# Tuning a minibinder against a lipocalin-like protein

A methionine on a loop stands out at this site, offering a flexible, oily side chain near strands rich in hydrophobic residues. It belongs to the target, a lipocalin-like domain-containing protein from Adhaeribacter.

Target sequence: MNPRNQCWNLQHYTGFCLTALLLCLILTSARFDKTNFAGDWALSKEKSKLTAGQMRIIFSQLKVTQNGNDFTISRTGQTPDGQEFTMDEKITLDGKESENKFFDGMVKKKSTAKWSADEKALTITSALTFNRDGNEVTMNATEIWDTAKNPGELSINYTTTTPNGEIKDTYVYTKK

Starting binder, a helical design of 72 residues: MTLEELLKVLEDILDKYYGFIIFVIILYFIKKARKNGADDEESIKILKRFMRAFFGNEEEVEKIFEELEKKQ

Predicted complex (target, then binder):
Amino acid sequence: MNPRNQCWNLQHYTGFCLTALLLCLILTSARFDKTNFAGDWALSKEKSKLTAGQMRIIFSQLKVTQNGNDFTISRTGQTPDGQEFTMDEKITLDGKESENKFFDGMVKKKSTAKWSADEKALTITSALTFNRDGNEVTMNATEIWDTAKNPGELSINYTTTTPNGEIKDTYVYTKK
Amino acid sequence: MTLEELLKVLEDILDKYYGFIIFVIILYFIKKARKNGADDEESIKILKRFMRAFFGNEEEVEKIFEELEKKQ
Repeated sequence: MNPRNQCWNLQHYTGFCLTALLLCLILTSARFDKTNFAGDWALSKEKSKLTAGQMRIIFSQLKVTQNGNDFTISRTGQTPDGQEFTMDEKITLDGKESENKFFDGMVKKKSTAKWSADEKALTITSALTFNRDGNEVTMNATEIWDTAKNPGELSINYTTTTPNGEIKDTYVYTKK
Repeated sequence: MTLEELLKVLEDILDKYYGFIIFVIILYFIKKARKNGADDEESIKILKRFMRAFFGNEEEVEKIFEELEKKQ
């Protein structure tokens, strides 16, 4: 019996076990690479790309919490006379639909969130409804959230679907 | 022009500009003001002020109100 063959077989067996352990560690680490959007964010108008001639709500501040699949967004805008208003929403990141109401229930928003395949970007698809004289008016919106440029810079690609086409805006926020 | 007539015309105009959320915000703040005693004249002032700010162009807003006055 050749002792070198036994040492060679043991080295291969040891190398296979170490490779399997490393693969398990890599797979486990990948599950913890989801982007964390939590923080206080301020709008950077100079970095944002907004469609000209379009009326919109400008949210100058975002406050985001993210605990596992529990995702909350508080968006702060201002009226012309300086009154602040917020639109607060809670969304689950597990693909289930979430419902939020705004302005004493005048607006209902149904949202579903989905991670990109690499778990770096978050897509929020929403339908907003307002009841007008017994008829519902619906606006569809898609938000793609990422911090791909750096962790302190949040990019939100906002698409609104209208009867006359899509309106696309890029909002850039910096961490406060 | 009455507040109801103005709101109806503005709703139609804001549908053209895809701004029903803007209309809801204006309506919400007008309703709050009326609960606190605002009359129609004060409500119209609130509406005009909010329209100027949301459009971001005072000249465009004034053109819209000029068109509304012509329709009577």

All structures and binding outcomes here are computed predictions, and none has been measured. Each round mutates the best design so far, called the reference, and is compared with it.

## Round 1: Asp15Ser/Tyr28Trp

Q: What comes of removing a charge and enlarging an aromatic ring?

A: Asp15Ser/Tyr28Trp is predicted to be neutral, so the starting design remains the reference. Serine gives up the salt bridge to target Arg132, while tryptophan keeps target Phe103 but loses Asp104. Either these contacts matter little, or gains elsewhere offset them.

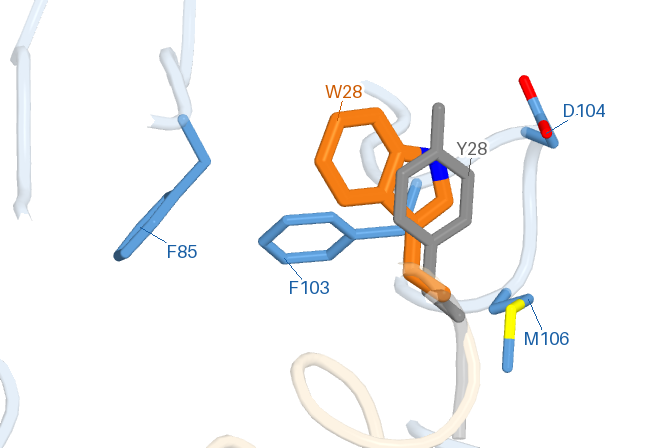
Tyr28Trp, with the old side chain gray, the new one orange, and target Phe85, Phe103, Asp104 and Met106 blue. In every panel, a dashed line is a polar contact in that particular model; the text follows the consensus of the predictions, so the two can differ.

## Round 2: Val24Tyr/Phe55Trp

Q: How do larger side chains fare in helix 2 and a binder loop?

A: Val24Tyr/Phe55Trp leaves predicted binding about the same and is set aside. Tyrosine trades contact with target Phe103 for hydrogen bonds to the backbone of Asn131 and Arg132. Tryptophan rests against target Met55, just as phenylalanine does.

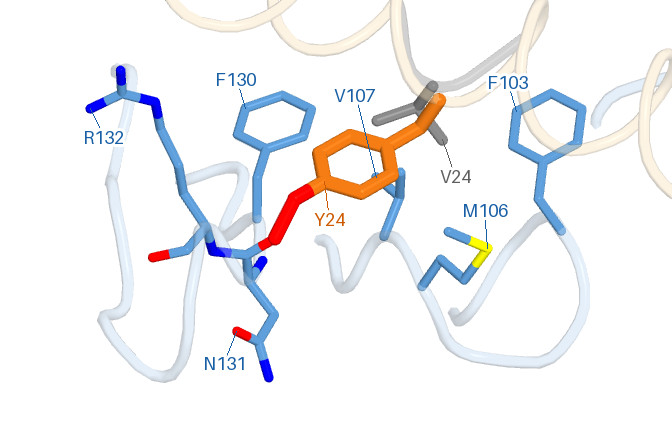
Val24Tyr with target Phe103, Met106, Val107, Phe130, Asn131 and Arg132.

## Round 3: Arg49Gln

Q: What if an arginine in helix 3 becomes uncharged glutamine?

A: The prediction for Arg49Gln is neutral, and the reference stands. A salt bridge to target Asp81 gives way to contact with Pro80, suggesting that this charge pair is dispensable.

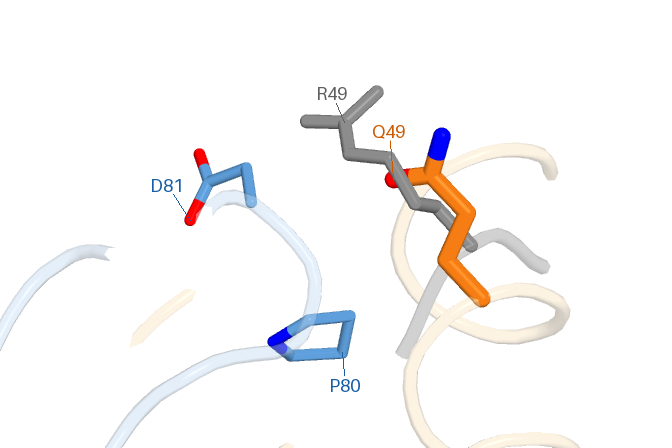
Arg49Gln beside target Pro80 and Asp81.

## Round 4: Phe50Leu/Ala53Glu

Q: How does helix 3 respond to losing a ring and gaining an acid?

A: Phe50Leu/Ala53Glu is expected to make little difference and is not kept. Leucine still meets target Thr79 but no longer reaches Pro80, while glutamate preserves alanine's contact with that proline.

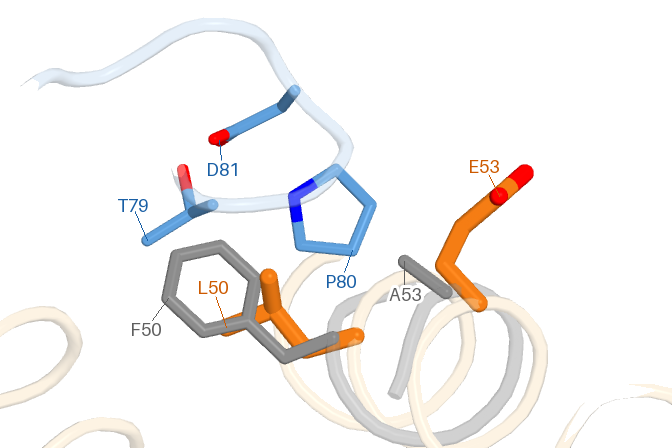
Phe50Leu/Ala53Glu with target Thr79, Pro80 and Asp81.

## Round 5: Ile22Pro/Ile25Ala

Q: What happens when two isoleucines in helix 2 become proline and alanine?

A: Ile22Pro/Ile25Ala is predicted to boost binding greatly and becomes the reference. Proline retains target Met55, Arg56 and Ile57, while alanine keeps target Phe103 but releases Ile57 and Phe85. Elsewhere, binder Ile21 reaches target Leu128, and binder Phe54 gains a backbone-to-backbone hydrogen bond with target Arg56.

Smaller side chains may let the binder settle closer, and proline is often comfortable near the start of a helix. Neither mutation can be credited alone.

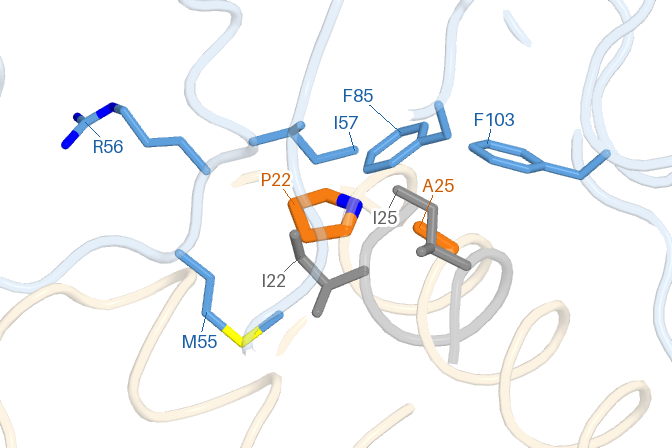
Ile22Pro/Ile25Ala with target Met55, Arg56, Ile57, Phe85 and Phe103.

## Round 6: Glu11Asp/Phe20Tyr/Ala25Thr/Glu60His

Q: What follows from adding hydroxyls to helix 2 and replacing two glutamates?

A: Glu11Asp/Phe20Tyr/Ala25Thr/Glu60His is predicted to be neutral and is left behind. Aspartate maintains the salt bridge to target Arg132, and tyrosine's footprint shrinks to target Phe130 and Met139. Threonine recovers target Ile57 and Phe85, while binder position 60 only grazes target Gly53 either way.

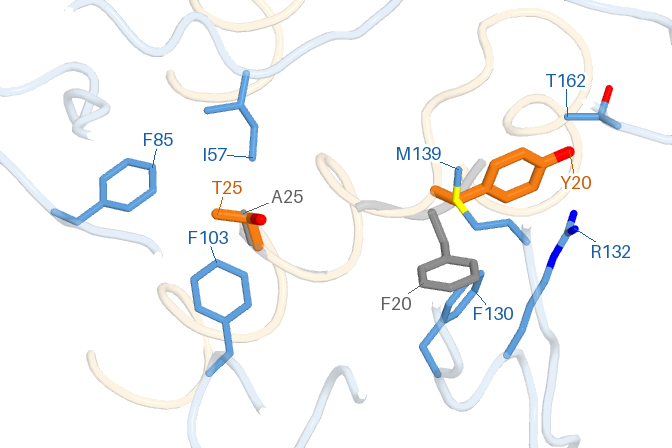
Phe20Tyr/Ala25Thr amid target residues including Ile57, Phe85, Phe103, Phe130 and Met139.

## Round 7: Phe20Ile

Q: Does binder position 20 prefer a ring or a branched chain?

A: Phe20Ile is predicted to be beneficial and joins the reference. Isoleucine keeps target Val137, Thr138 and Met139, gives up Leu128, Thr129 and Phe130, and adds Val107. Helix 1 also gains contacts with target Met55 and Arg132, so the compact side chain may improve how the whole binder sits.

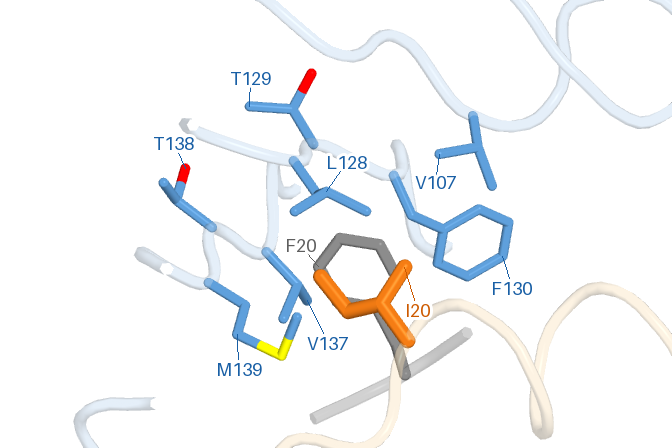
Phe20Ile with target Val107, Leu128, Thr129, Phe130, Val137, Thr138 and Met139.

## Round 8: Phe23Met

Q: What does a flexible chain do in place of binder Phe23?

A: Phe23Met is predicted to diminish binding, so phenylalanine stays. Its ring lies against target Phe130, whereas methionine finds no lasting partner. The aromatic pairing probably helps hold helix 2 in position.

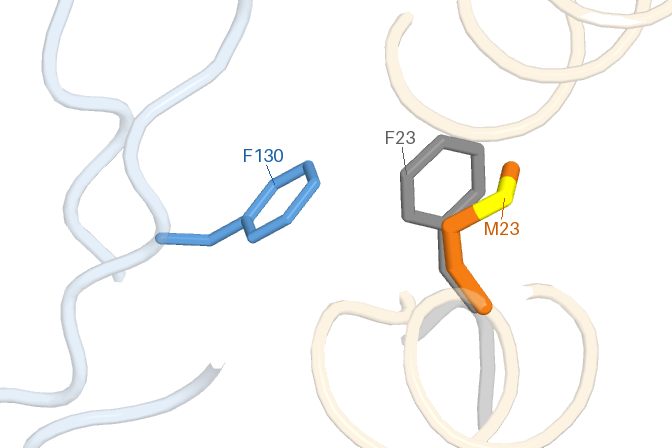
Phe23Met beside target Phe130.

## Round 9: Phe54Gln

Q: How does a polar amide compare with the ring of binder Phe54?

A: Phe54Gln is predicted to be strongly deleterious and is dropped. Glutamine still touches target Ile57 and hydrogen-bonds to the backbone of Ile58 and Gln78, but the backbone bond to target Arg56 disappears, as do helix 1 contacts with target Met55 and Arg132. The new polar bonds apparently cannot replace the ring's fit.

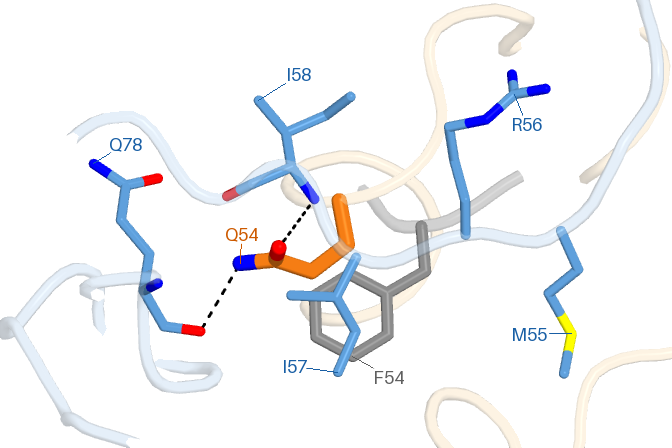
Phe54Gln with target Met55, Arg56, Ile57, Ile58 and Gln78.

## Round 10: Leu27Thr/Tyr28His

Q: What about smaller, more polar residues farther along helix 2?

A: Predicted binding diminishes with Leu27Thr/Tyr28His, and the reference holds. Binder position 27 only brushes the target in either form. Histidine keeps target Phe103 but lacks tyrosine's contacts with Asp104 and Met106, a plausible cause that this pair does not isolate.

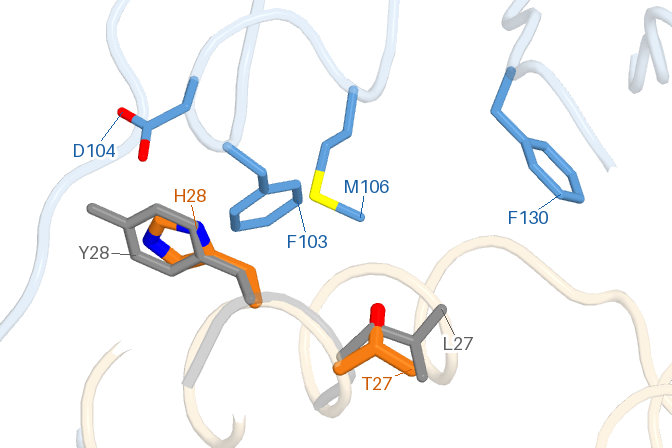
Leu27Thr/Tyr28His with target Phe103, Asp104, Met106 and Phe130.

## Round 11: Tyr18Phe/Ala25Val/Arg49Lys/Phe54Gln

Q: How does Phe54Gln behave alongside three conservative mutations?

A: Tyr18Phe/Ala25Val/Arg49Lys/Phe54Gln is expected to diminish binding sharply and is discarded. Binder residue 18 moves from target Met139 and Pro163 to Met55, valine adds target Ile57 and Phe85, and lysine forms a salt bridge with target Asp81. Glutamine again loses the backbone bond to target Arg56 and, judging by round 9, could account for the decline.

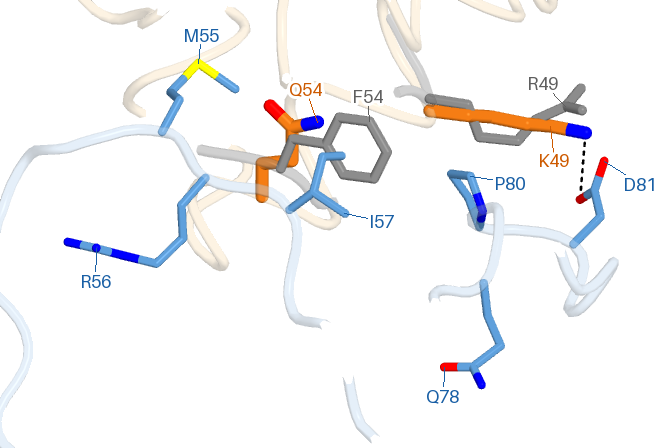
Arg49Lys/Phe54Gln with target Met55, Arg56, Ile57, Gln78, Pro80 and Asp81.

## Round 12: Ile20Phe/Ala25Val/Phe54Tyr/Leu68Val

Q: What results from enlarging three interface residues and trimming one in helix 4?

A: Ile20Phe/Ala25Val/Phe54Tyr/Leu68Val is predicted to be deleterious and is not adopted. Binder Phe20 regains target Leu128, Thr129 and Phe130, and binder Val25 adds target Ile57 and Phe85. Tyrosine adds a hydrogen bond to the backbone of target Gln78, while binder position 68 has no stable target partner. Helix 1 loses contacts gained in round 7, hinting that added bulk shifts the binder.

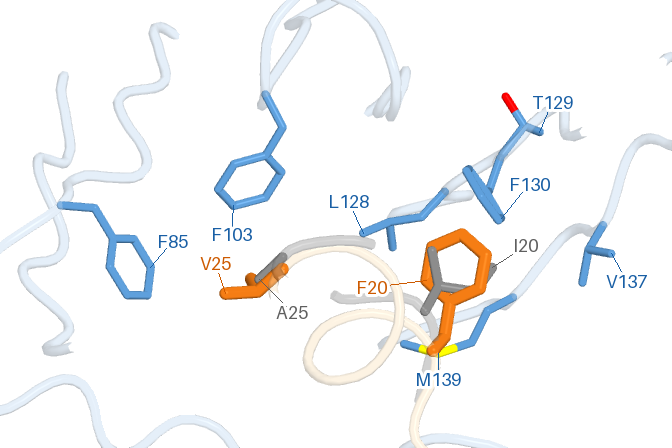
Ile20Phe/Ala25Val amid target residues including Phe85, Phe103, Leu128, Phe130 and Met139.

## Round 13: Gly19Pro/Ile21Leu/Ala53His/Phe55Met

Q: What is the effect of altering two binder loops and the adjoining helices?

A: Gly19Pro/Ile21Leu/Ala53His/Phe55Met is predicted to boost binding and becomes the reference. Proline reaches target Met55, where glycine has no steady contact. Histidine extends alanine's contact with target Pro80 to Thr79 and Gln78, hydrogen-bonding to the latter's backbone. Leucine keeps target Met87 and Leu128 but loses Val107, and the binder's new methionine keeps target Met55 but loses Gly53 and Gln54.

A stiffer loop and histidine's reach may both help, though their effects are not separated.

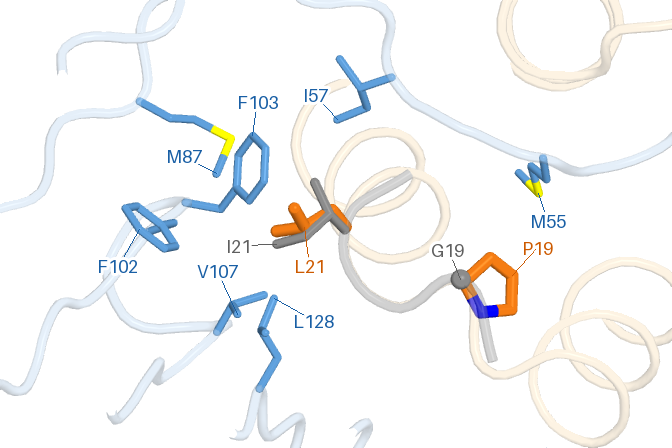
Gly19Pro/Ile21Leu amid target residues including Met55, Met87, Val107 and Leu128.

## Round 14: Leu21Ile

Q: What if binder position 21 alone returns to isoleucine?

A: Leu21Ile is predicted to be neutral, and leucine stays. Both isomers touch target Met87 and Leu128, with isoleucine adding Ile57. The previous gain therefore probably comes from among the other three mutations.

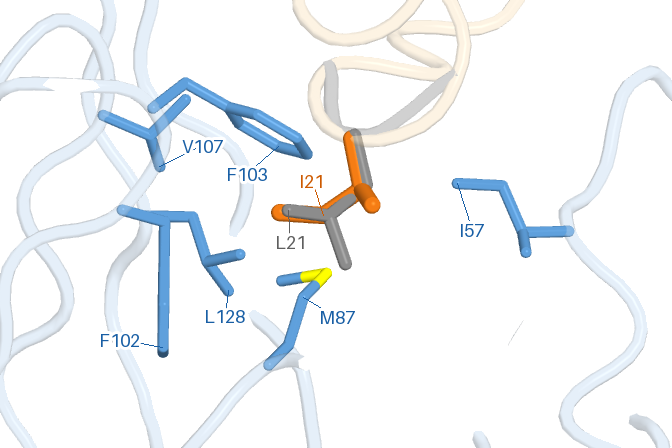
Leu21Ile amid target residues including Ile57, Met87 and Leu128.

## Round 15: Leu21Ala/Tyr28Phe/Arg49Ala/Phe54Tyr

Q: What do two alanines and two aromatic swaps do together?

A: Leu21Ala/Tyr28Phe/Arg49Ala/Phe54Tyr greatly diminishes predicted binding and is not carried forward. Binder Ala21 loses target Met87 and Leu128, touching Met139 instead. Binder positions 28 and 49 keep their partners, while the new tyrosine loses target Met55. Unfilled space around binder position 21 is a reasonable suspect, but the others may contribute.

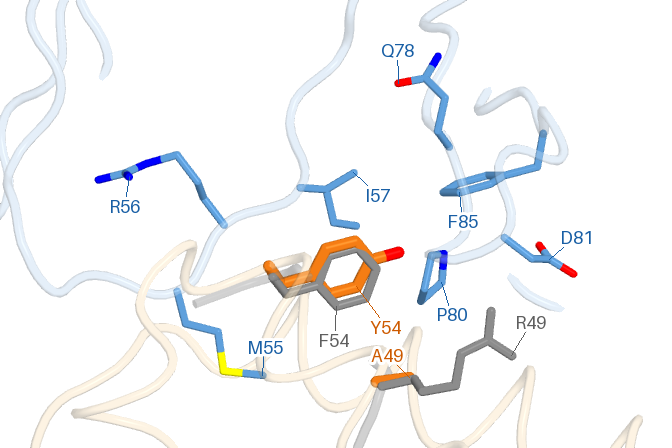
Arg49Ala/Phe54Tyr amid target residues including Met55, Arg56, Ile57 and Pro80.

## Round 16: Leu21Glu

Q: How does an acid fare at binder position 21?

A: Leu21Glu is predicted to be deleterious, leaving the reference unchanged. Glutamate retains target Leu128 and hydrogen-bonds to Tyr158, but loses Met87. Placing a charge among oily side chains likely costs more than the hydrogen bond repays.

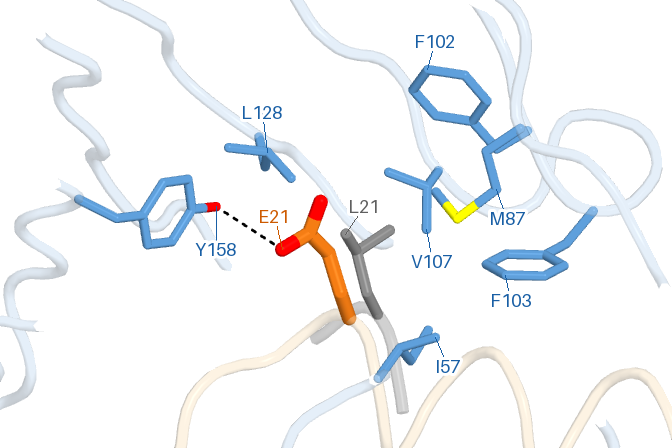
Leu21Glu amid target residues including Met87, Leu128 and Tyr158.

## Round 17: Ile20Phe

Q: What does restoring phenylalanine at binder position 20 do in this setting?

A: Ile20Phe is predicted to diminish binding, so isoleucine remains. The ring picks up target Thr129 and Phe130 and releases Thr138. These contacts alone do not explain the decline, but it agrees with rounds 7 and 12.

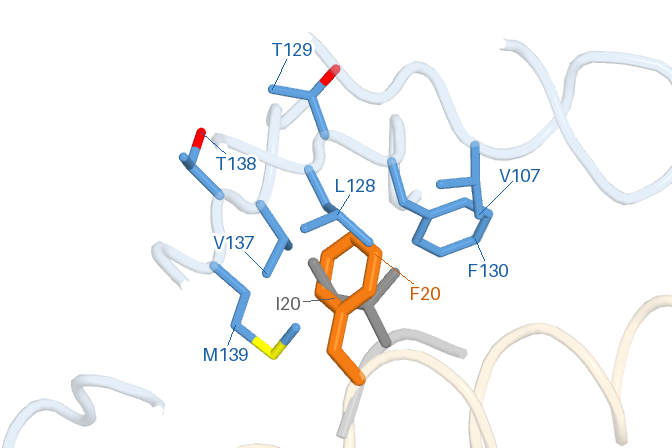
Ile20Phe with target Val107, Leu128, Thr129, Phe130, Val137, Thr138 and Met139.

## The final design

The best design comes from round 13. It carries Gly19Pro/Phe20Ile/Ile21Leu/Ile22Pro/Ile25Ala/Ala53His/Phe55Met, has a confidently modelled interface and is predicted to bind far better than the start.

Final sequence: MTLEELLKVLEDILDKYYPILPFVAILYFIKKARKNGADDEESIKILKRFMRHFMGNEEEVEKIFEELEKKQ

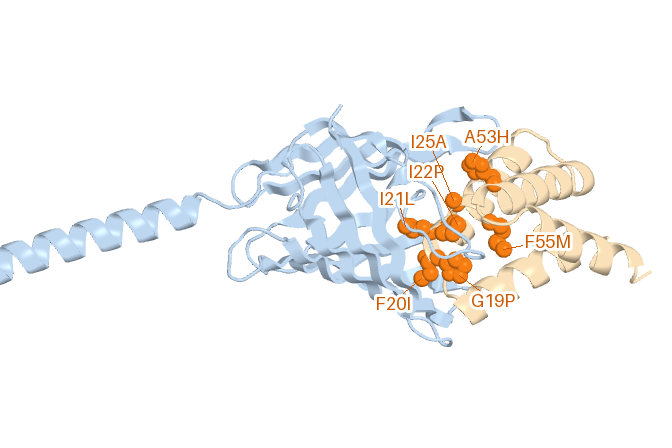
The final complex, with the target pale blue, the binder pale orange and side chains that differ from the start as orange spheres.

## What this target wants from a binder

The predictions favor a hydrophobic helix 2 with carefully sized side chains: isoleucine at binder position 20 against target Val137 and Met139, and leucine or isoleucine at 21 against target Met87 and Leu128. Binder Pro22 and Ala25 are favored as a pair, and binder Val24 sits among target Phe103, Met106, Val107 and Phe130.

Around this core, the models favor aromatic rings: binder Phe23 against target Phe130, binder Phe54 along the target loop from Met55 to Ile57 and, less certainly, binder Tyr28 near target Phe103 and Met106. Binder Pro19, His53 and Met55 have support only as a group.

The predictions argue against phenylalanine at binder position 20, an acid or possibly alanine at 21, methionine at 23 and glutamine at 54. Salt bridges to target Asp81 and Arg132 look negotiable, and extra hydrogen bonds are not expected to make up for a poorer hydrophobic fit.